# Side-chain replacements in a minibinder against a DUF4377 protein

The target was a DUF4377 domain-containing protein from Bacteroidota. Its binding site consisted mostly of loops, with smaller contributions from strands and a helix, and mixed aromatic and aliphatic side chains with acidic and basic ones.

Target sequence: MKQFSILLLGFMAISVRAQPEAIIKEISIAPFLVYQNYEHFKRLCLSSPNSAAEFIEGFDFAWGYQYQLKVEESKLEPALSDGTEYEYRLVEVISKTKVADSTEGALFLDSKRYYYDLDSSEAAMNSTFKMLNDSTFLYFDAVEIEVPQKLKAPFRQILLGEKKQIGRFVFLESDRIRLVKL

The starting minibinder, 93 residues long: MAKKLVIYVLGATENDGEYRFFLKVITYDDGKATVQFYEVRLIGNYSALKRKLPSIRLEFDADDVDLSDLDEDEVKEKLAEVLVEKAKEKGLI

Computed backbone of the complex, before any changes:
């Protein structure tokens, strides 16, 4: 008695385009945000020495900490019209290390949020600075800058829009810095 | 072809209870991605949302948000509405 079993293999002939897959990477994030001048407005964004990451979905950034992250880097197809080629999503914070008290950063200081003139009725919205007290200013609604007495005069030139320049600083606490040089 | 809308919240400013959020809006349609930038206005307390910058990426299916045939002011109003709704859904506010 012979029994023949016919195995019916389902075959799906699929014409498949190879699609790029997201890559899991480890990247470094600097302990401060950096100024970026877009065509339409200015902002502070992330800075990574070993990736293109300027924005990472789900990442809770804090000033004064050096980060090592595991991220998902997804290639955009097509690339965006602004030239962006990658998106980043946080997978894991590998480390968050408070920088030494003496660690310095640099930040471009520019008192105007837009590169074109606004109506005088919106002048407050054009300012990148808000005075919190005589010595402390909120910059881009993101970081508090403490200005020591000896730097107040040159800093006022920046507030008035007479100068734009790099300021060097040290870290005080989360989201607060002190200028040390203009 | 599936249509998709993505919003990146790039920055914010606050003055006297008025928040403005700077958005990068990406529309995916028929294999093309179009990038547009908007500034939207919100009245109220959105400090919790502001503190999440620069990490807010919101994704919408076309059925949830349709910007076609809207003028710029209507687009800004719609974007402000869906930003708040989605942020609440994700526990950002």
């Amino acid at each position: 008695m012979k029994q023949f079993s016919i195995l019916l293999l389902g075959f799906m002939a699929i014409s498949v385009r190879a699609q790029p897959e997201a890559i899991i990477k480890e990247i470094s994030i600097a302990p401060f945000l950096v100024y970026q001048n877009y065509e339409h407005f200015k902002r502070l964004c992330l800075s990574s020495p070993n990736s293109a990451a300027e924005f990472i979905e789900g990442f809770d950034f804090a000033w004064g900490y050096q980060y090592q992250l595991k991220v998902e880097e997804s290639k955009l197809e097509p690339a965006l019209s602004d030239g962006t080629e990658y998106e980043y999503r946080l997978v894991e914070v590998i480390s968050k290390t408070k920088v030494a008290d003496s660690t310095e950063g640099a930040l471009f200081l520019d008192s105007k949020r837009y590169y074109y003139d606004l109506d005088s009725s919106e002048a407050a919205m054009n300012s990148t600075f808000k005075m919190l007290n005589d010595s402390t200013f909120l910059y881009f609604d993101a970081v508090e800058i403490e200005v020591p007495q000896k730097l107040k005069a040159p800093f006022r030139q920046i507030l008035l829009g007479e100068k734009k320049q790099i300021g060097r600083f040290v870290f005080l606490e989360s989201d607060r810095i002190r200028l040390v040089k203009l | 072809m599936a249509k998709k809308l993505v919003i990146y919240v790039l920055g914010a400013t606050e003055n006297d209870g008025e928040y403005r959020f700077f958005l990068k809006v990406i529309t995916y349609d028929d294999g093309k991605a179009t990038v547009q930038f908007y500034e939207v206005r919100l009245i109220g307390n959105y400090s919790a949302l502001k503190r999440k910058l620069p990490s807010i990426r919101l994704e919408f299916d076309a059925d949830d948000v349709d910007l076609s045939d809207l003028d710029e002011d209507e687009v800004k109003e719609k974007l402000a509405e869906v930003l708040v709704e989605k942020a609440k859904e994700k526990g950002l506010i």

All structures and effects on binding described here came from computation, and none was measured. Each candidate was compared with the baseline, meaning the best design up to that point.

## Candidate 1: p.Glu14Arg

Binder Glu14, in strand 1, formed a salt bridge with target Lys130 and backbone hydrogen bonds to Lys130 and Asp141. Reversing its charge left predicted affinity about the same, and the baseline stood.

Arginine kept only the backbone bond to Lys130. Elsewhere, binder Lys50 lost its salt bridge to target Asp141, while binder Asn15 reached target Met125. The Lys130 ion pair therefore seemed dispensable.

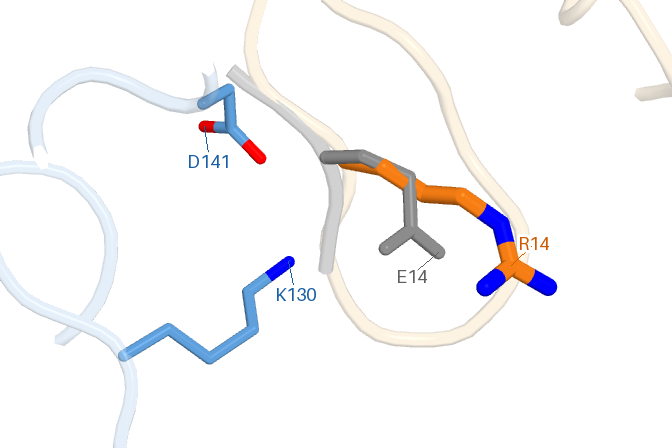
p.Glu14Arg, with the old side chain in gray, the new one in orange, and target Lys130 and Asp141 in blue. Each close-up shows one of several predicted models, with close polar atoms joined by dashes; the text goes by what most predictions agree on, which may be fewer bonds.

## Candidate 2: p.Arg57Met

In binder strand 4, Arg57 lay against target Phe55 and Glu57 and paired with the charges of Glu57 and Glu87. Methionine came out behind in the prediction and was dropped.

It touched only target Glu57, and binder Ser55 lost its backbone bond to target Gly58. A neutral chain probably could not substitute for a cation beside two carboxylates.

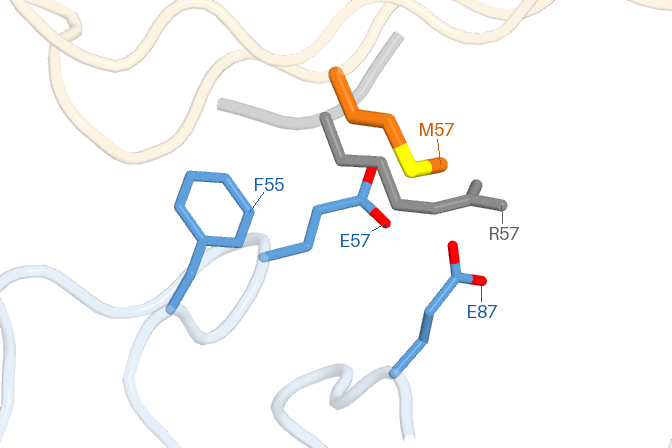
p.Arg57Met beside target Phe55, Glu57 and Glu87.

## Candidate 3: p.Leu10Glu + p.Glu14Asn + p.Ser55Trp

Binder Leu10, in strand 1, nestled against target Tyr38, Phe41 and Arg43, and Glu14 paired with target Lys130. Ser55, in a binder loop, bonded to the backbone of target Gly58 and Phe59. With all three replaced, predicted affinity was far lower, and the set was discarded.

No reliable binding arrangement emerged. A charge among aromatic rings or a bulky indole against the target backbone could have been responsible, but neither was tested alone.

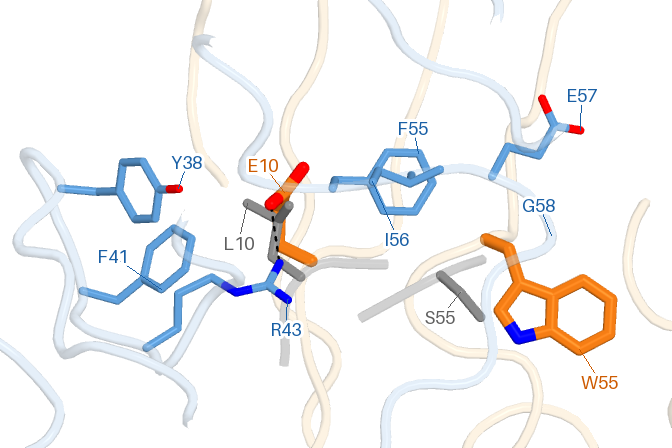
p.Ser55Trp and p.Leu10Glu among target residues including Tyr38, Phe41, Arg43 and Gly58.

## Candidate 4: p.Ile26Met

Binder Ile26, in strand 2, rested on target Leu80. Methionine there was expected to reduce affinity sharply, so isoleucine stayed.

The binder's placement became too uncertain to read contacts from. One possibility was that this position needed a compact, beta-branched residue, which suits a strand better than a long, flexible one.

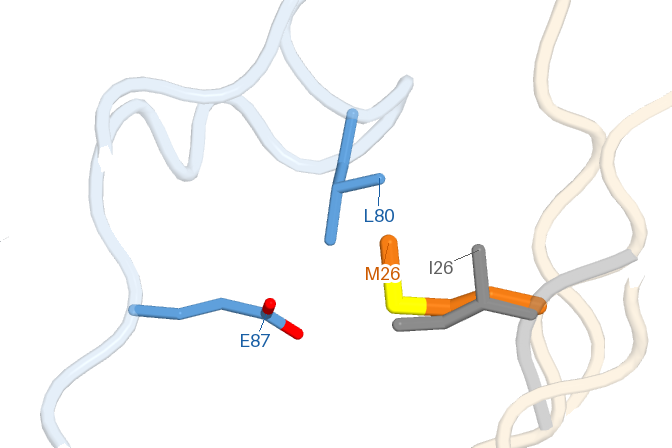
p.Ile26Met overlaid on the baseline's pose, with target Leu80 and Glu87.

## Candidate 5: p.Val9Arg

Val9, in binder strand 1, only grazed target Phe55. The arginine variant finished far behind in the prediction and was not kept.

It had no dependable docked position, and the marginal original contact did not explain the loss. Side chains alternate faces along a strand, so Val9 may have supported the binder's own core, where a charge would fit poorly.

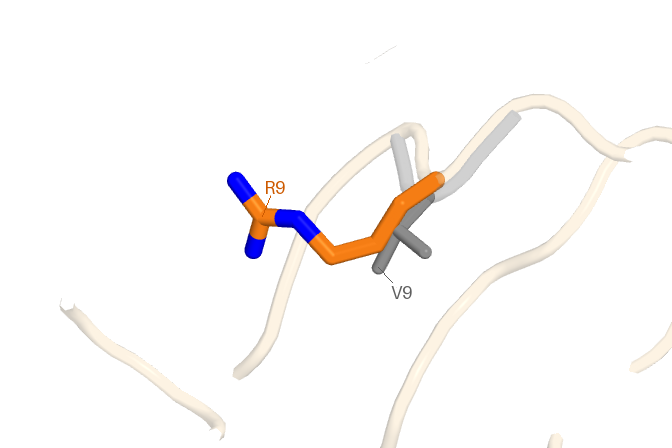
p.Val9Arg overlaid on the baseline's pose, with no target residue near enough to draw.

## Candidate 6: p.Lys24Glu

From binder strand 2, Lys24 made a salt bridge with target Asp82 and a hydrogen bond to Thr84. Glutamate was expected to hurt badly, and the starting design remained the baseline.

The complex could not be modelled with confidence. The likely cause was that attraction to target Asp82 had become repulsion.

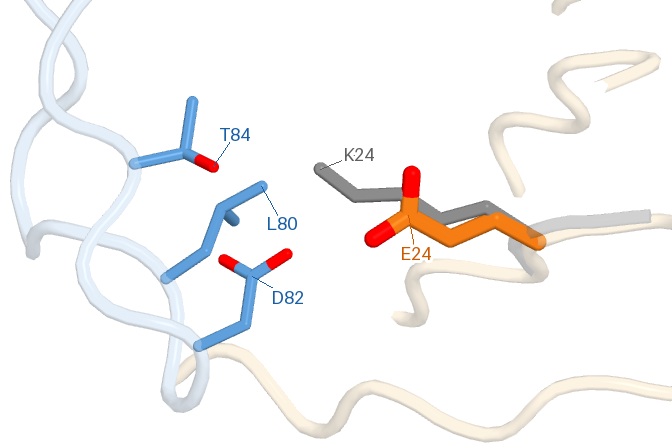
p.Lys24Glu overlaid on the baseline's pose, with target Leu80, Asp82 and Thr84.

## Candidate 7: p.Thr13His

Binder Thr13, in strand 1, touched target Met125 and hydrogen-bonded to Asp141. Predicted affinity was higher with histidine, and this became the baseline.

His13 preserved both interactions and added packing and a hydrogen bond with target Arg113. Binder Asn15 also met target Met125. The imidazole ring, which can both donate and accept hydrogen bonds, apparently suited a spot between a basic and an acidic residue.

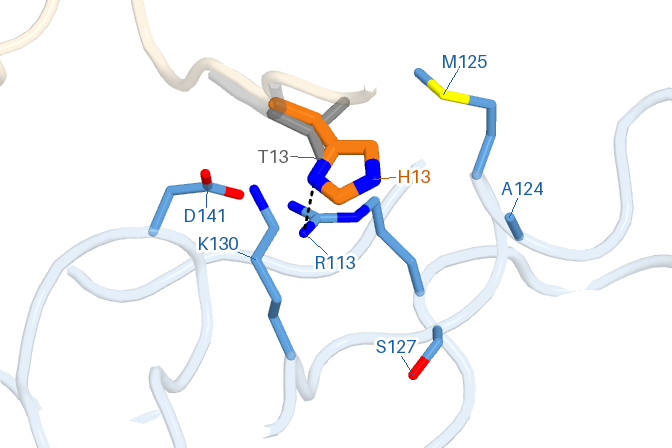
p.Thr13His with target Arg113, Met125, Asp141 and their neighbors.

## Candidate 8: p.Lys50Thr + p.Pro54Ala + p.Ser55Thr

Lys50, in binder helix 1, paired with target Asp141. In the following loop, Pro54 contacted target Phe55, and Ser55 lay along target Gly58 and Phe59. Together the replacements were expected to reduce affinity, and none was retained.

Thr50 scarcely reached Asp141. Ala54 shifted to target Leu46 and made a backbone bond with Ile56, while Thr55 kept the backbone bond to Gly58. Losing the salt bridge or proline's rigidity may have outweighed the gains.

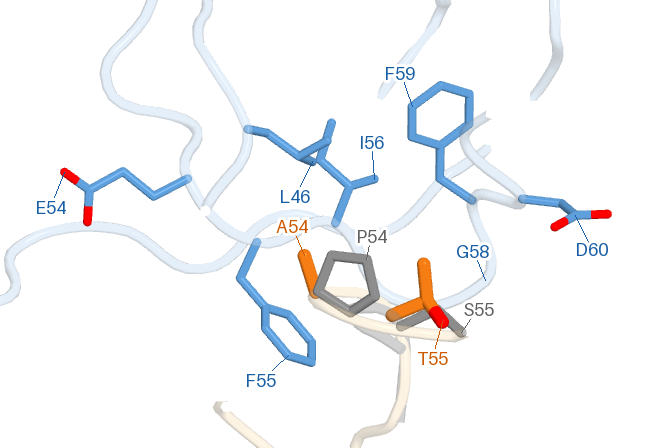
p.Ser55Thr and p.Pro54Ala near target residues including Leu46, Phe55, Ile56, Gly58 and Phe59.

## Candidate 9: p.Glu39Asn

Binder Glu39, in strand 3, leaned on target Tyr114 and hydrogen-bonded to it. Asparagine came out roughly level in the prediction and was not adopted.

The shorter side chain left Tyr114 and merely brushed target Tyr115 and Asp117, while binder Ala12 gained a backbone bond to target Arg113. The original bond seemed either minor or readily offset.

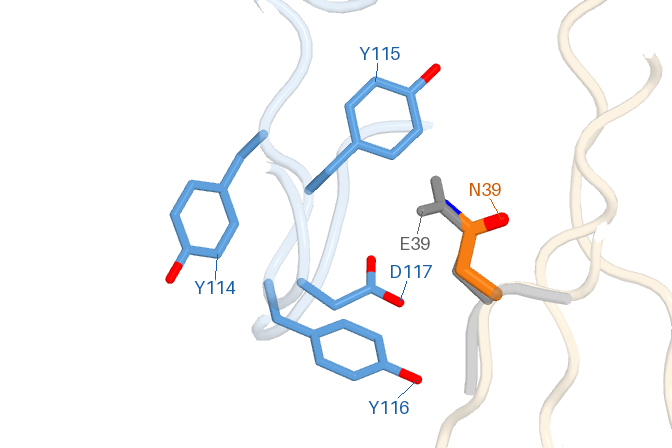
p.Glu39Asn beside target Tyr114, Tyr115, Tyr116 and Asp117.

## Candidate 10: p.Asn15Arg

Asn15, in binder strand 1, sat against target Met125. Arginine made no real difference to predicted affinity, so asparagine remained.

The longer chain covered target Ala124 as well as Met125. Perhaps that extra contact only repaid the cost of ordering a flexible side chain.

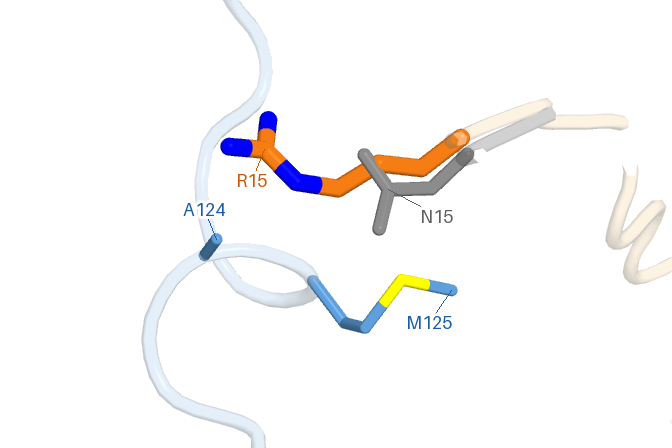
p.Asn15Arg with target Ala124 and Met125.

## Candidate 11: p.Tyr8Phe

Binder Tyr8, in strand 1, contacted target Phe55 and Glu87 and hydrogen-bonded to the latter. Removing its hydroxyl was expected to hurt, and tyrosine was kept.

Phenylalanine still touched both residues but could not form the bond. With the packing preserved, that missing link to Glu87 was the most plausible explanation.

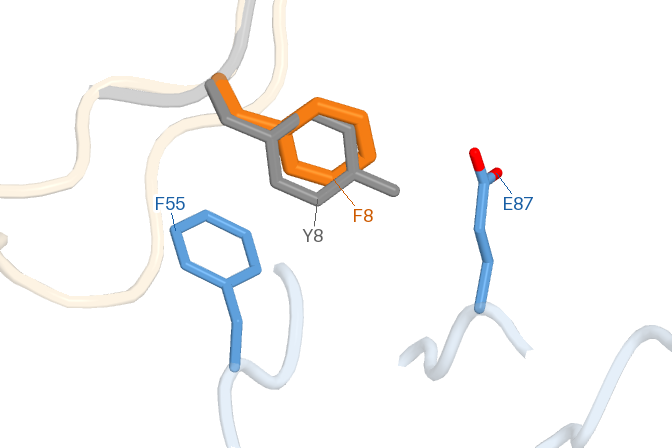
p.Tyr8Phe next to target Phe55 and Glu87.

## Candidate 12: p.Leu10Ala + p.Glu14Asp + p.Lys50Asn

In this baseline, binder Leu10 contacted target Phe41, Arg43 and Phe55. Binder Glu14 and Lys50 formed salt bridges with target Lys130 and Asp141, respectively. Shortening all three gave much lower predicted affinity, and the baseline held.

No trustworthy complex was obtained. Lost hydrophobic bulk and disrupted ion pairs could both have contributed, in unknown shares.

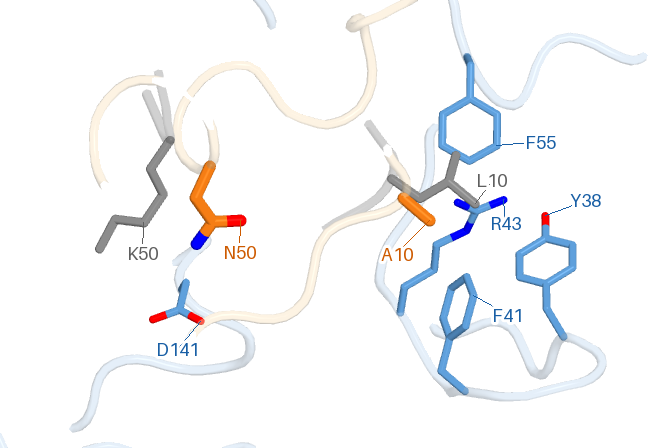
p.Leu10Ala and p.Lys50Asn with target Tyr38, Phe41, Arg43, Phe55 and Asp141.

## Candidate 13: p.Glu39Trp

Binder Glu39, the hydrogen-bond partner of target Tyr114, was exchanged for a large aromatic residue. Predicted affinity was essentially unchanged, and glutamate stayed.

Tryptophan spread over target Arg113 and Tyr114, but binder Phe22 lost contact with Arg113, and binder Phe37 with target His40. The ring appeared to trade one set of contacts for another.

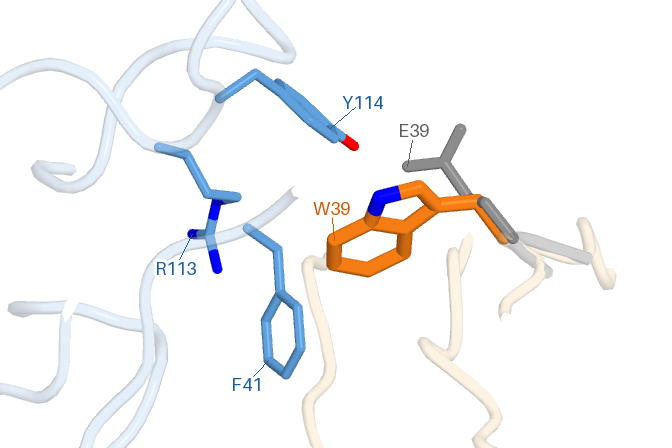
p.Glu39Trp near target Phe41, Arg113 and Tyr114.

## Candidate 14: p.Leu10Val + p.Glu14Asp + p.Arg57Glu

Binder Leu10 met target Phe41, Arg43 and Phe55, and binder Glu14 paired with target Lys130. Binder Arg57 touched target Glu57 and bridged to Glu87. This combination fell far behind in the prediction and was set aside.

Its binding geometry was unresolved. Placing a carboxylate beside two target glutamates was a reasonable suspect, although the other replacements could also have mattered.

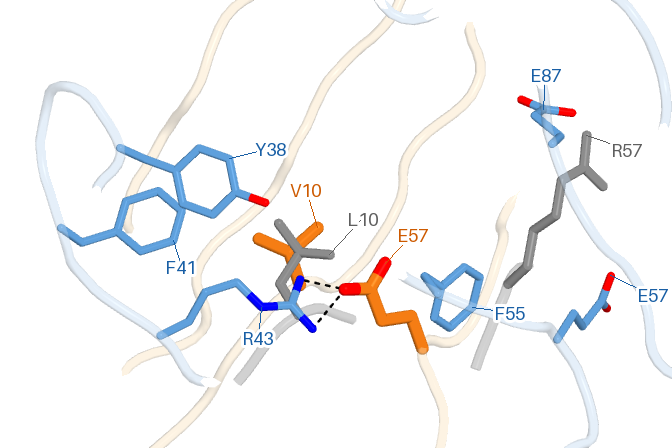
p.Leu10Val and p.Arg57Glu with target Tyr38, Phe41, Arg43, Phe55, Glu57 and Glu87.

## Candidate 15: p.Phe22Tyr

Phe22, in binder strand 2, lay against target Phe41 and Arg113. Tyrosine was expected to enhance affinity and joined His13 in the baseline.

The ring held both contacts, and the residue gained a hydrogen bond to target Tyr114. The benefit probably came from adding a polar interaction without sacrificing packing.

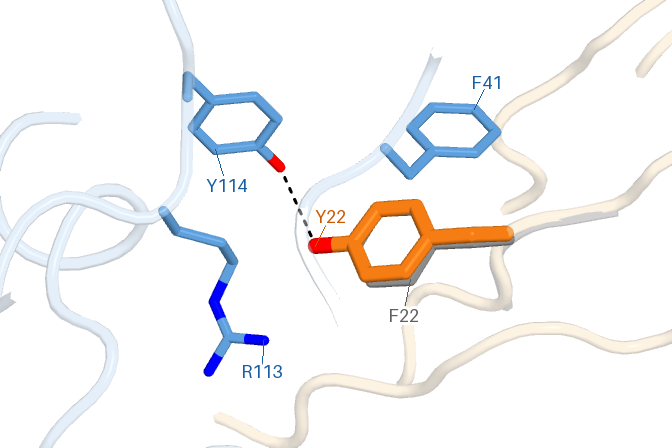
p.Phe22Tyr among target Phe41, Arg113 and Tyr114.

## Candidate 16: p.Ile26Val + p.Phe37Tyr + p.Tyr38Ile

Binder Ile26 contacted target Leu80. In binder strand 3, Phe37 rested against target His40 and Phe41, while Tyr38 hardly reached Phe41. The trio came out ahead in the prediction, and all three were carried forward.

Val26, still beta-branched, stayed on Leu80. Tyr37 kept its packing and added a hydrogen bond to target Asp82, and Ile38 remained peripheral. Binder Tyr28 and Ala33 also met target Pro78 and Leu80, respectively. A closer fit to this target loop may have explained the gain, but no single replacement could be credited.

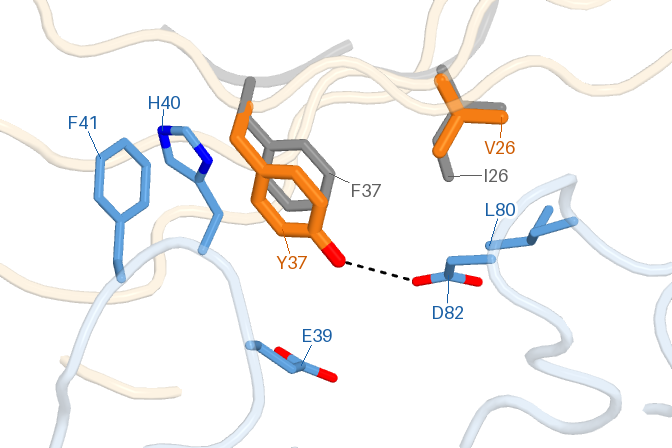
p.Phe37Tyr and p.Ile26Val with target Glu39, His40, Phe41, Leu80 and Asp82.

## Candidate 17: p.Ala12Ile + p.His13Thr + p.Ile38Trp

Binder Ala12, in strand 1, made a backbone bond to target Arg113, and His13 engaged target Arg113, Met125 and Asp141. Binder Ile38 skimmed target Phe41. Predicted affinity was far lower after these replacements, so they were rejected.

Ile12 and Thr13 made only glancing contact with Asp141, and Trp38 found no consistent partner. Binder Arg20 also lost its salt bridge to target Glu122. Threonine had bonded to Asp141 in the starting design, which suggested a disturbance beyond simply losing histidine.

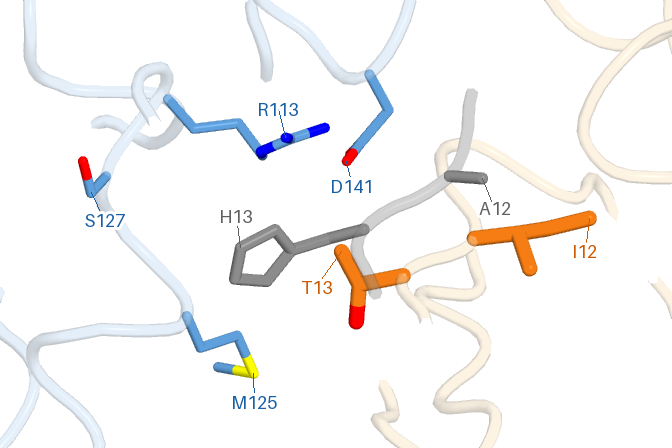
p.His13Thr and p.Ala12Ile near target Arg113, Met125, Ser127 and Asp141.

## Candidate 18: p.His13Asp

Binder His13 hydrogen-bonded to target Arg113 and Asp141 and lay against Met125. Aspartate was expected to reduce affinity, and histidine was retained.

Asp13 formed salt bridges with target Arg43 and Arg113, but it sat near the like-charged Asp141 and no longer touched Met125. Binder Ala12 lost its bond to Arg113, and binder Glu14 its pairing with target Lys130. Those costs apparently exceeded the value of the new ion pairs.

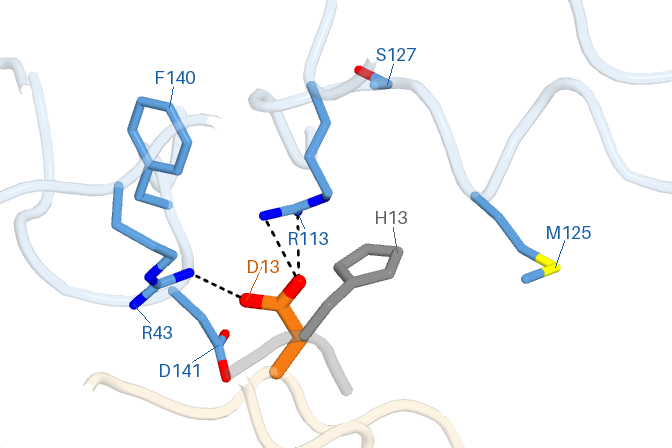
p.His13Asp amid target residues including Arg43, Arg113, Met125 and Asp141.

## The resulting design

The best design overall was candidate 16: MAKKLVIYVLGAHENDGEYRFYLKVVTYDDGKATVQYIEVRLIGNYSALKRKLPSIRLEFDADDVDLSDLDEDEVKEKLAEVLVEKAKEKGLI

It carried p.Thr13His + p.Phe22Tyr + p.Ile26Val + p.Phe37Tyr + p.Tyr38Ile. Its predicted affinity was far higher than that of the starting design, and its interface was modelled with confidence.

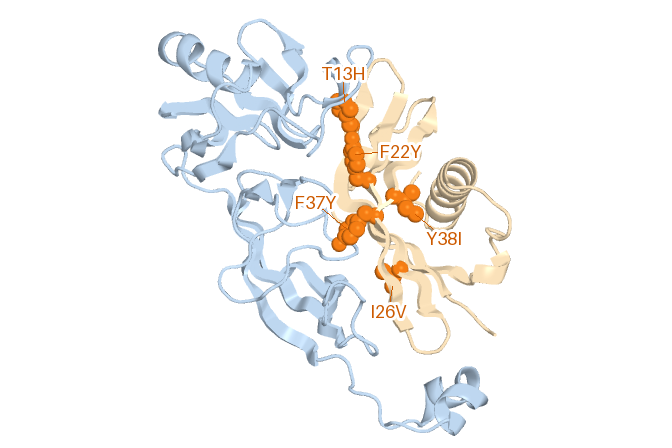
The final complex, with the target in pale blue, the binder in pale orange, and side chains that differ from the start as orange spheres.

## What this target wanted from a binder

The predictions favored rings that combined packing with a hydrogen bond. The clearest cases were binder His13 between target Arg113 and Asp141, binder Tyr8 at target Glu87, and binder Tyr22 at target Tyr114. Binder Tyr37 at target Asp82 fit the pattern, though it was never tested alone.

They also favored positive charges facing the target's acids, with binder Lys24 at Asp82 and binder Arg57 near Glu57 and Glu87. Isoleucine or valine suited binder position 26, against target Leu80, and valine was preferred to arginine at position 9. Binder Leu10 and Lys50 looked worth keeping, although they were only changed alongside other residues. Binder positions 14, 15 and 39 tolerated the single replacements tried.

The predictions argued against acids at binder positions 13 and 24, methionine at 26, and removing the charge at 57 or the hydroxyl at 8. Overall, they favored new contacts that left the existing packing and charge pairing largely intact.